Mutating a minibinder against a PepSY domain-containing protein

The target is a PepSY domain-containing protein from Nitrososphaerota.

Target sequence: MIKPISDPDMRVKSWEEAKQLALQEAKRRLAVEIRKYWVDSISLEPRSHGGLWNVRLDLQTRKGFRKRLIKVAMKIDPETGEVREFAASAGSARAI

Starting binder sequence: HLSREEARRLARRFTREAEEAQRLPGSEWPEALRRVAERAQRAAGGDRLLRYLADSLAASARTGERILIELDEDEDSFNFRFLQ

Co-folded model of the target and the binder:
Amino acid sequence: MIKPISDPDMRVKSWEEAKQLALQEAKRRLAVEIRKYWVDSISLEPRSHGGLWNVRLDLQTRKGFRKRLIKVAMKIDPETGEVREFAASAGSARAI
Amino acid sequence: HLSREEARRLARRFTREAEEAQRLPGSEWPEALRRVAERAQRAAGGDRLLRYLADSLAASARTGERILIELDEDEDSFNFRFLQ
Repeated sequence: MIKPISDPDMRVKSWEEAKQLALQEAKRRLAVEIRKYWVDSISLEPRSHGGLWNVRLDLQTRKGFRKRLIKVAMKIDPETGEVREFAASAGSARAI
Repeated sequence: HLSREEARRLARRFTREAEEAQRLPGSEWPEALRRVAERAQRAAGGDRLLRYLADSLAASARTGERILIELDEDEDSFNFRFLQ
């Protein structure tokens, strides 16, 4: 009898890996320097639909002389590392 | 192989143990959390959600970043919030 070797090809195994991937993707998509970041939350969705990592970050960014607060939210496929959803919106307090 | 009910009980148990470990003083809590992560890893078997939980506890122990774990038993999901 041959037992299959169960060796899942998971690219994103923990909240820390999800965080690092999300930071890199945000930098790339927004074309900004990230000066500081805060993690609002990192969650793993129910397995019923693939169990995506949900990463929500608050970013203090810089582009030229402009500094802005940006909130990002991402869904990341833990098996492939693919960013399946990406959303960004303006932060509030520091823009004043 | 773990049933769903067994996996939920283990997730609750390891979440509580992780919270208890993190209440220890600064030099002690990372090692205590690492031990919880190791027990969770051994108990997880092939349960992917428990493995993600265990690996995430291990990550917090390595980085020294305290976490709050919010388990949703009805949806078999969890959320990490960061206290630092």

Every structure and binding outcome described here is a computational prediction rather than a measurement.

Should mutating binder Arg81 to Lys give worse predicted binding than the starting design? Yes, worse. On the binder's second strand, Arg81 forms a salt bridge with target Asp40, whereas lysine rests against target Ser41. Binder Phe78 also loses contact with target Leu44. The charge is unchanged, so arginine's reach and forked tip probably matter.

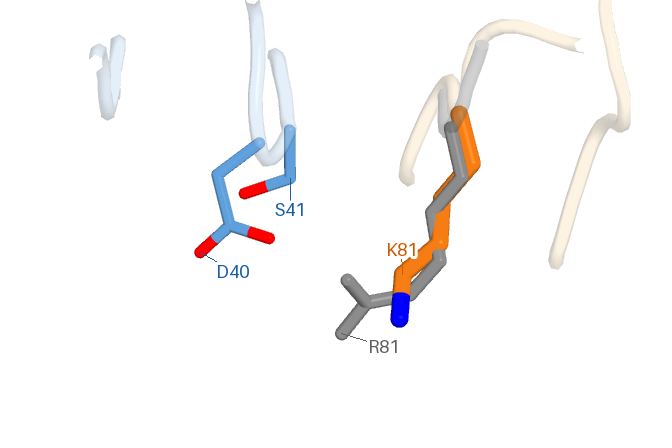
Binder Arg81 to Lys beside target Asp40 and Ser41, with the old side chain gray, the new one orange and target residues blue. Each close-up shows one of several predicted models, with close polar atoms joined by dashes; a bond that most other predictions lack is treated as absent in the text.

What verdict does binder Asp76 to Pro earn? Unfavorable: predicted binding goes down. Either residue only grazes target Pro46, but farther along the strand binder Phe78 and Phe80 lose their packing against target Leu44 and Trp15, respectively. Proline's constrained backbone may distort the strand.

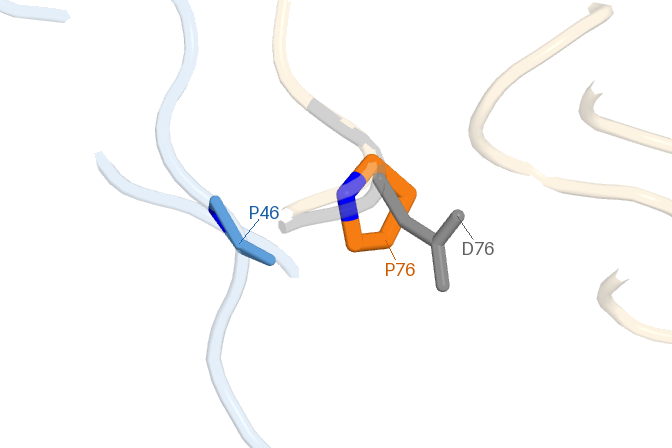
Binder Asp76 to Pro beside target Pro46.

How does binding shift with binder Arg48 to Tyr, Glu75 to Trp and Phe82 to Tyr together? It is predicted to shift sharply downward. Beforehand, Arg48 lies against target Arg47, Glu75 against target Pro46, and Phe82 against target Trp15, Val39 and Ile42. The variant cannot be placed reliably on the target, and no single mutation can be blamed.

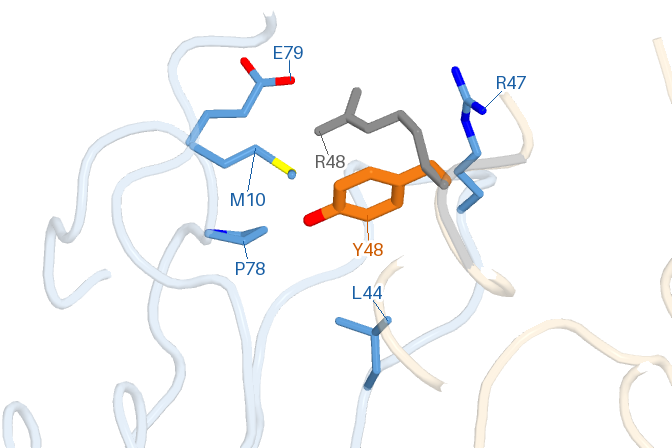
Binder Arg48 to Tyr, overlaid on the earlier pose, near target Leu44, Arg47 and Pro78.

How would you characterize the effect of binder Ser60 to Ala? Unfavorable: modelled binding suffers. Ser60, on the third helix, hydrogen bonds to target Trp15, which alanine merely brushes. Losing the hydroxyl seems to outweigh gains elsewhere, including a hydrogen bond between binder Asn79 and target Ser43.

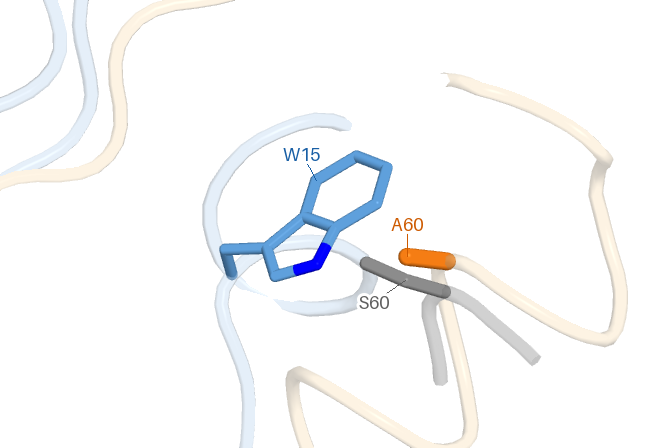
Binder Ser60 to Ala beside target Trp15.

Does binder Glu75 to Arg help or hurt? Neither: predicted binding is about the same, and the starting design remains the current lead. Both loop side chains lean on target Pro46, although binder Ala59 loses contact with target Trp15. Charge appears to matter little at this position.

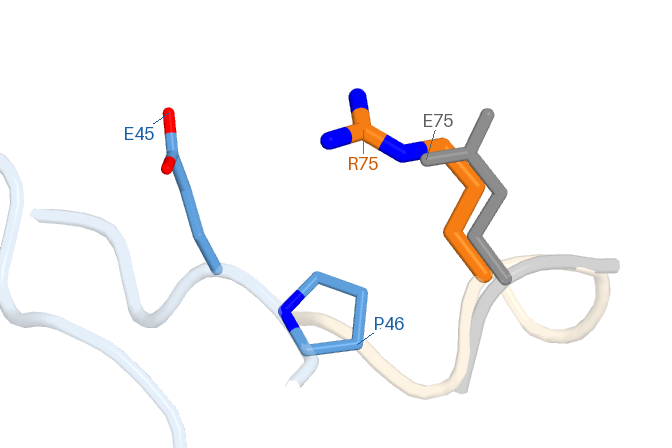
Binder Glu75 to Arg beside target Glu45 and Pro46.

How does binder Asp55 to Ala change affinity? It is predicted to raise it, and this variant becomes the current lead. Aspartate, on the third helix, scarcely reaches target Lys13 and Ser14, while alanine settles against that lysine. Binder Arg51 also gains a salt bridge with target Asp7 and contact with target Met10. A small, uncharged side chain may let the helix fit more closely.

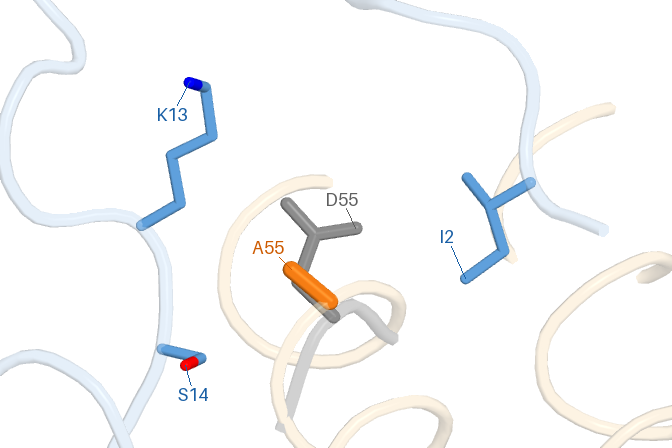
Binder Asp55 to Ala near target Ile2, Lys13 and Ser14.

Should binder Thr15 to Val, Glu19 to Val and Asp47 to Asn together give worse predicted binding than the current lead? Yes, worse. The first two sit on the first helix and the third in a loop, and none holds a target contact before or after. Yet the binder repositions, gaining backbone hydrogen bonds to target Ile42 and Leu44 while its Arg48 leaves target Arg47 and its Tyr52 leaves target Trp53. The contacts do not reveal which mutation causes this.

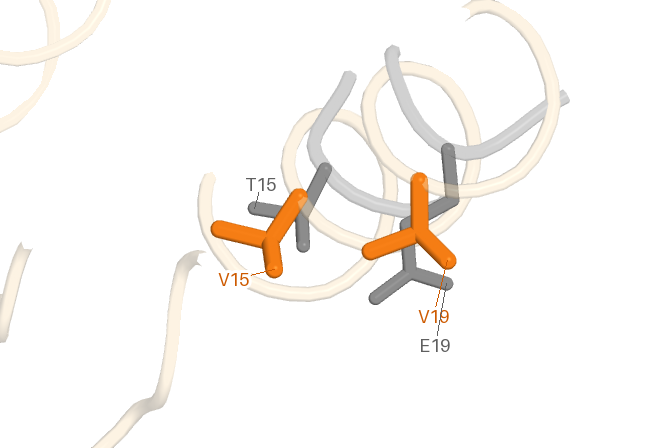
Binder Thr15 to Val and Glu19 to Val, with no target residue near enough to draw.

What is the verdict on binder Thr15 to Val alone? Neutral: computed binding is flat, and the mutation is not kept. The position still has no lasting contact with the target. Binder Phe80 gains packing against target Ile42 as binder Phe78 loses it against target Trp53. This mutation alone therefore does not explain the previous trial.

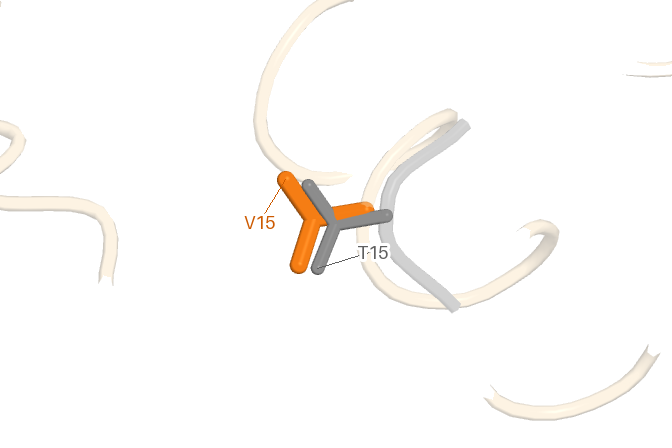
Binder Thr15 to Val, with no target residue within drawing range.

Which way, if any, does binding shift with binder Glu19 to Val, Glu65 to Val and Asp74 to Leu? It is predicted to shift upward, and all three enter the current lead. In a binder loop, Val65 keeps glutamate's contact with target Trp15 but gives up its salt bridge with target Lys19. Positions 19 and 74 hold no target contact before or after. Nonpolar valine may suit the tryptophan ring, but no mutation is isolated. Since Val19 is tolerated here, suspicion for the earlier loss leans toward binder Asn47 or that particular combination.

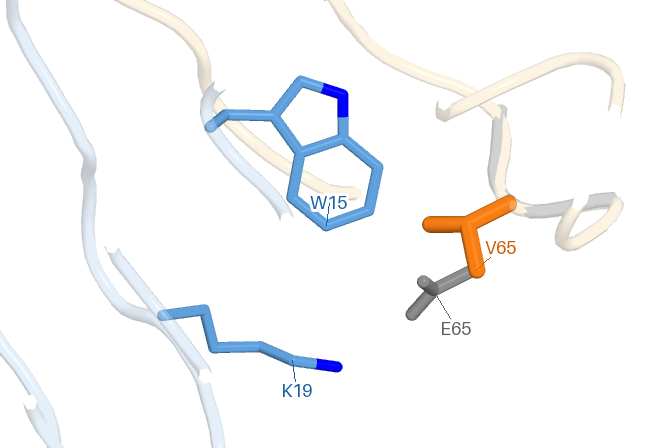
Binder Glu65 to Val beside target Trp15 and Lys19.

What is the effect of binder Ser56 to Asn? Strongly unfavorable: predicted binding suffers badly. From the third helix, Ser56 nestles against target Trp15, hydrogen bonding to that residue's backbone and engaging it through its own backbone too. With asparagine, no dependable bound arrangement emerges, suggesting that the larger amide cannot fit this close polar contact.

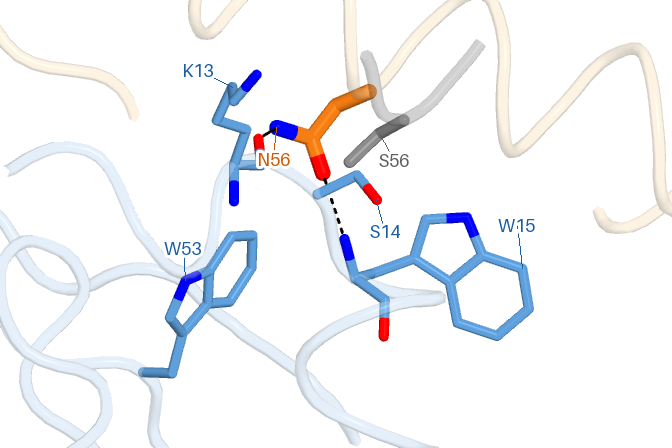
Binder Ser56 to Asn among target Lys13, Ser14, Trp15 and Trp53.

Does binder Ile67 to Ser help or hurt? It helps predicted binding and joins the current lead. Isoleucine in this loop touches target Trp15, whereas serine has no persistent target contact. Elsewhere, binder Thr63 meets target Glu16 and binder Phe82 gains a backbone hydrogen bond with target Asp40, though binder Phe80 leaves target Trp53. Removing bulk may let the helix and strand settle better.

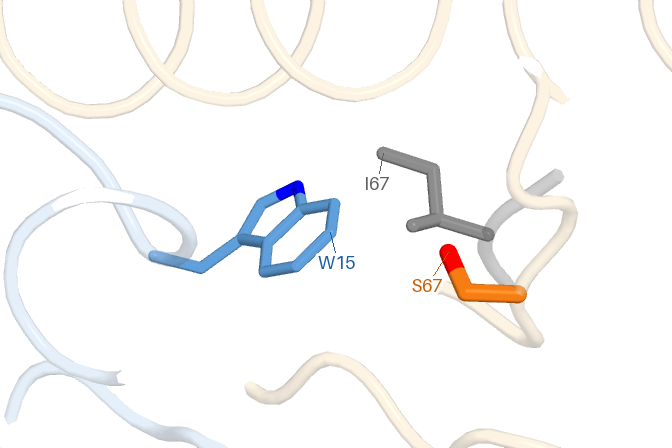
Binder Ile67 to Ser near target Trp15.

How do binder Arg48 to Ser, Val65 to Ile and Glu75 to Gly change affinity? They are expected to lower it greatly. Despite their like charges, binder Arg48 lies against target Arg47, and it also hydrogen bonds to the backbone of target Gly51. Serine only skims that arginine. Gly75 gives up target Pro46, while Ile65 still touches target Trp15. The two shortened side chains are plausible causes, but neither is tested alone.

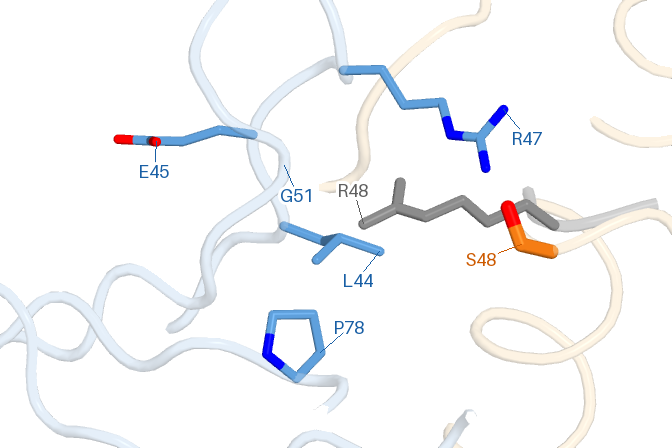
Binder Arg48 to Ser near target Arg47, Gly51 and Pro78.

Should we expect worse binding from binder Arg51 to Met, Ala59 to Ile and Phe82 to Asn? Yes, it is predicted to be far worse. In the current lead, Arg51 pairs with target Asp7, Ala59 touches target Trp15, and Phe82 covers target Trp15, Val39, Ser41 and Ile42. The variant has no trustworthy placement. Lost charge, crowding and lost aromatic packing could each contribute.

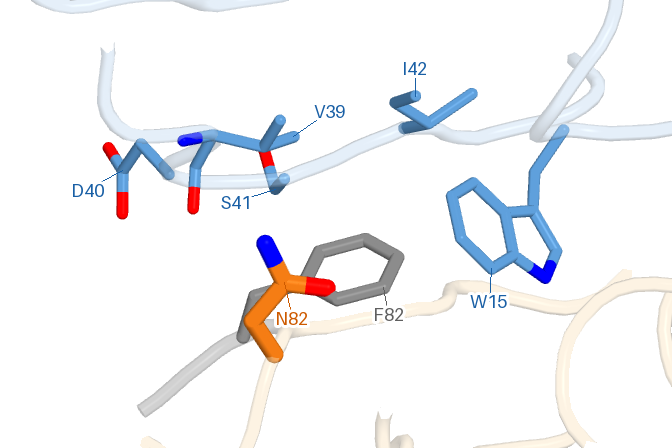
Binder Phe82 to Asn, overlaid on the earlier pose, near target Trp15, Val39 and Ile42.

What verdict would you give binder Ala55 to Arg? Very unfavorable: modelled binding drops steeply. Alanine fits against target Lys13, but with arginine the complex cannot be modelled with confidence. A long, positive side chain may both crowd and repel that lysine. Alanine also outperforms aspartate, so the position seems to prefer something small and neutral.

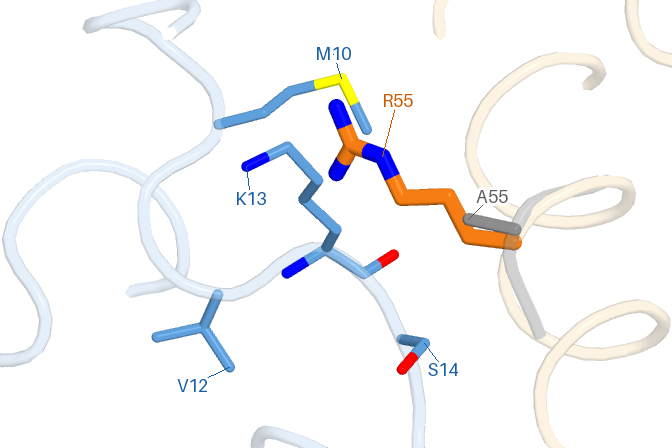
Binder Ala55 to Arg, overlaid on the earlier pose, near target Met10, Val12, Lys13 and Ser14.

How does binding shift with binder Ser56 to Thr, Glu75 to Gln and Asp76 to Asn? The prediction shifts far downward. Ser56 normally hydrogen bonds to target Trp15, Glu75 rests on target Pro46, and Asp76 grazes target Glu45 and Pro46. The variant's position on the target is uncertain. Threonine's extra methyl could crowd the site, as asparagine may, but the accompanying mutations leave that unproven.

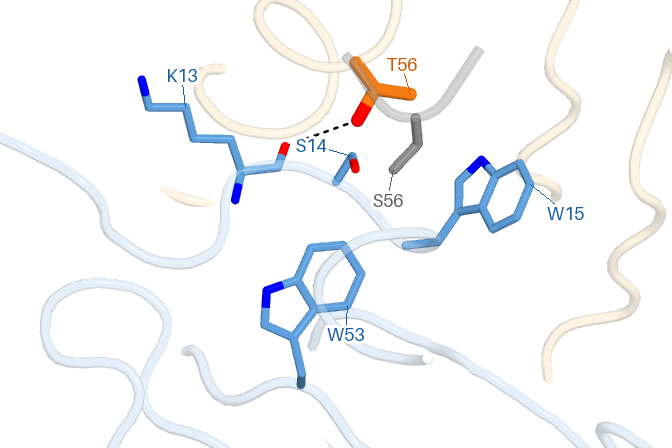
Binder Ser56 to Thr among target Lys13, Ser14, Trp15 and Trp53.

How would you describe the effect of binder Phe78 to Ala? Highly unfavorable: computed binding suffers greatly. Alanine keeps the backbone hydrogen bond with target Leu44 but loses the ring's packing against target Leu44 and Trp53. The binder moves, and its Phe82 loses the backbone bond to target Asp40. Strand pairing apparently needs hydrophobic support here.

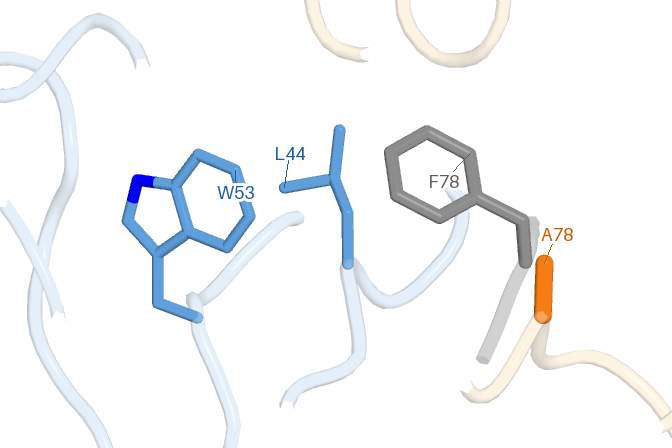
Binder Phe78 to Ala beside target Leu44 and Trp53.

Does binder Phe80 to Ile help or hurt? It hurts predicted binding. Isoleucine preserves both the contact with target Trp15 and the backbone hydrogen bond with target Ile42, yet binder Phe82 again loses its bond to target Asp40. A branched side chain may seat the strand less well than a flat ring.

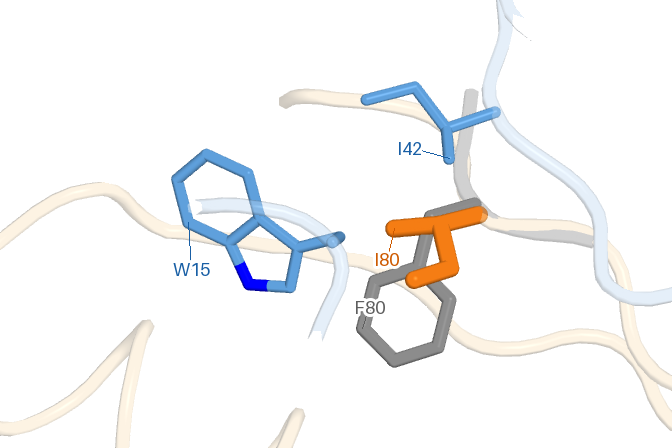
Binder Phe80 to Ile beside target Trp15 and Ile42.

What do binder Tyr52 to Pro, Ser56 to Asn and Glu75 to Gly do to affinity? They are predicted to lower it severely. Tyr52 sits among target Met10, Lys13, Leu44, Trp53 and Pro78, while Ser56 holds target Trp15 and Glu75 touches target Pro46. No reliable complex emerges for the variant. Proline may disrupt the helix, but Asn56 already causes a large loss alone, so the cost of the others is unknown.

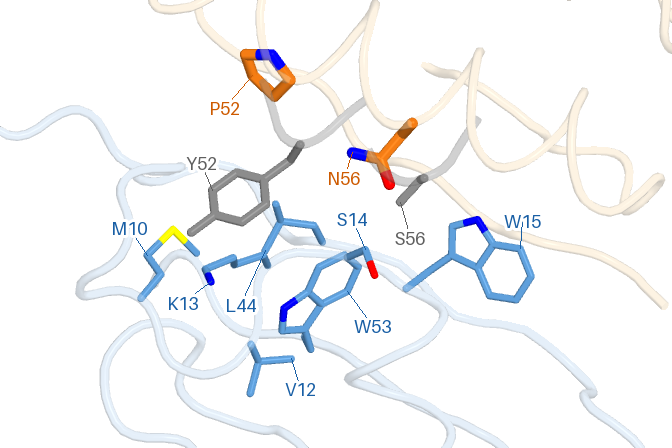
Binder Tyr52 to Pro and Ser56 to Asn near target Met10, Lys13, Trp15, Leu44 and Trp53.

Should binder Asn79 to Leu give worse predicted binding than the current lead? Yes, far worse. Asparagine lies against target Ser43, whereas leucine only brushes the target from Ser43 to Pro46. The binder repositions: its Ala55 leaves target Lys13, its Ala59 leaves target Trp15, and its Arg62 loses a salt bridge with target Glu16. A polar side chain probably suits the neighboring serine better.

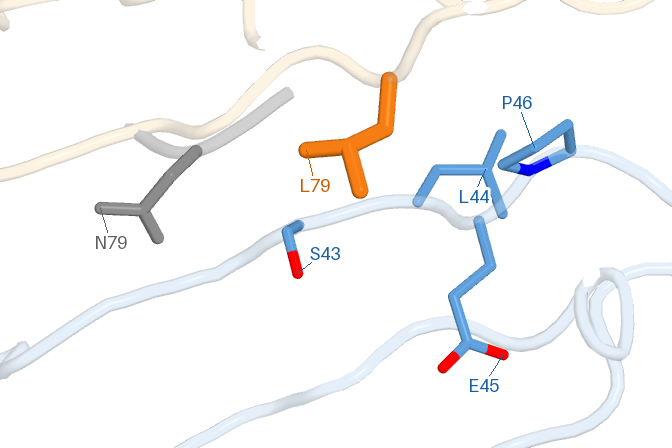
Binder Asn79 to Leu, with the old binder overlaid on the new pose, beside target Ser43, Leu44, Glu45 and Pro46.

The best design overall carries binder Glu19 to Val, Asp55 to Ala, Glu65 to Val, Ile67 to Ser and Asp74 to Leu. It is predicted to bind far better than the starting design, with a confidently modelled interface.

Final binder sequence: HLSREEARRLARRFTREAVEAQRLPGSEWPEALRRVAERAQRAAGGDRLLRYLAASLAASARTGVRSLIELDELEDSFNFRFLQ

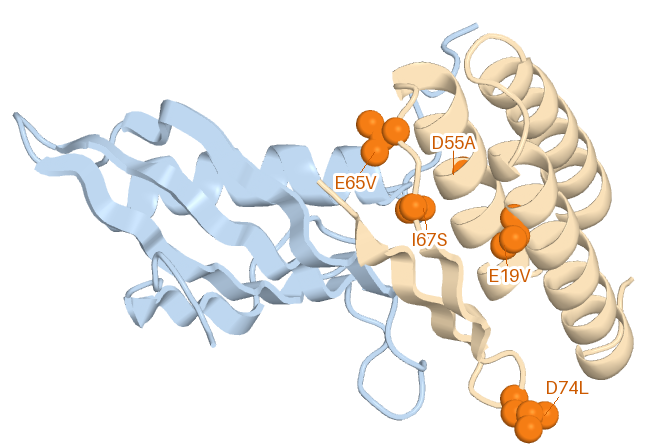
The whole final complex, with the target pale blue, the binder pale orange and side chains that differ from the start as orange spheres.

The predictions favor a binder that pairs a strand with the target's Asp40 to Leu44 stretch and lays a helix against target Trp15. On that binder strand, they favor phenylalanine at 78 and 80, polar Asn79 beside target Ser43, and Arg81 reaching target Asp40. Binder Phe82 covers a largely hydrophobic patch, though it is only ever mutated in combination.

On the binder helix, they favor small residues near target Lys13 and Trp15: alanine at 55 and hydrogen-bonding serines at 56 and 60. Binder Arg48, Arg51, Tyr52 and Ala59 add contacts that look worth keeping, although none is tested alone. In the binder's loops, serine is preferred to isoleucine at 67, position 75 accepts either charge, and Val65 and Leu74 are supported only as a set with Val19 on the first helix. The predictions argue against enlarging binder positions 55 or 56, removing the hydroxyl at 60, putting proline at 76 or leucine at 79, and stripping the aromatic rings from the strand.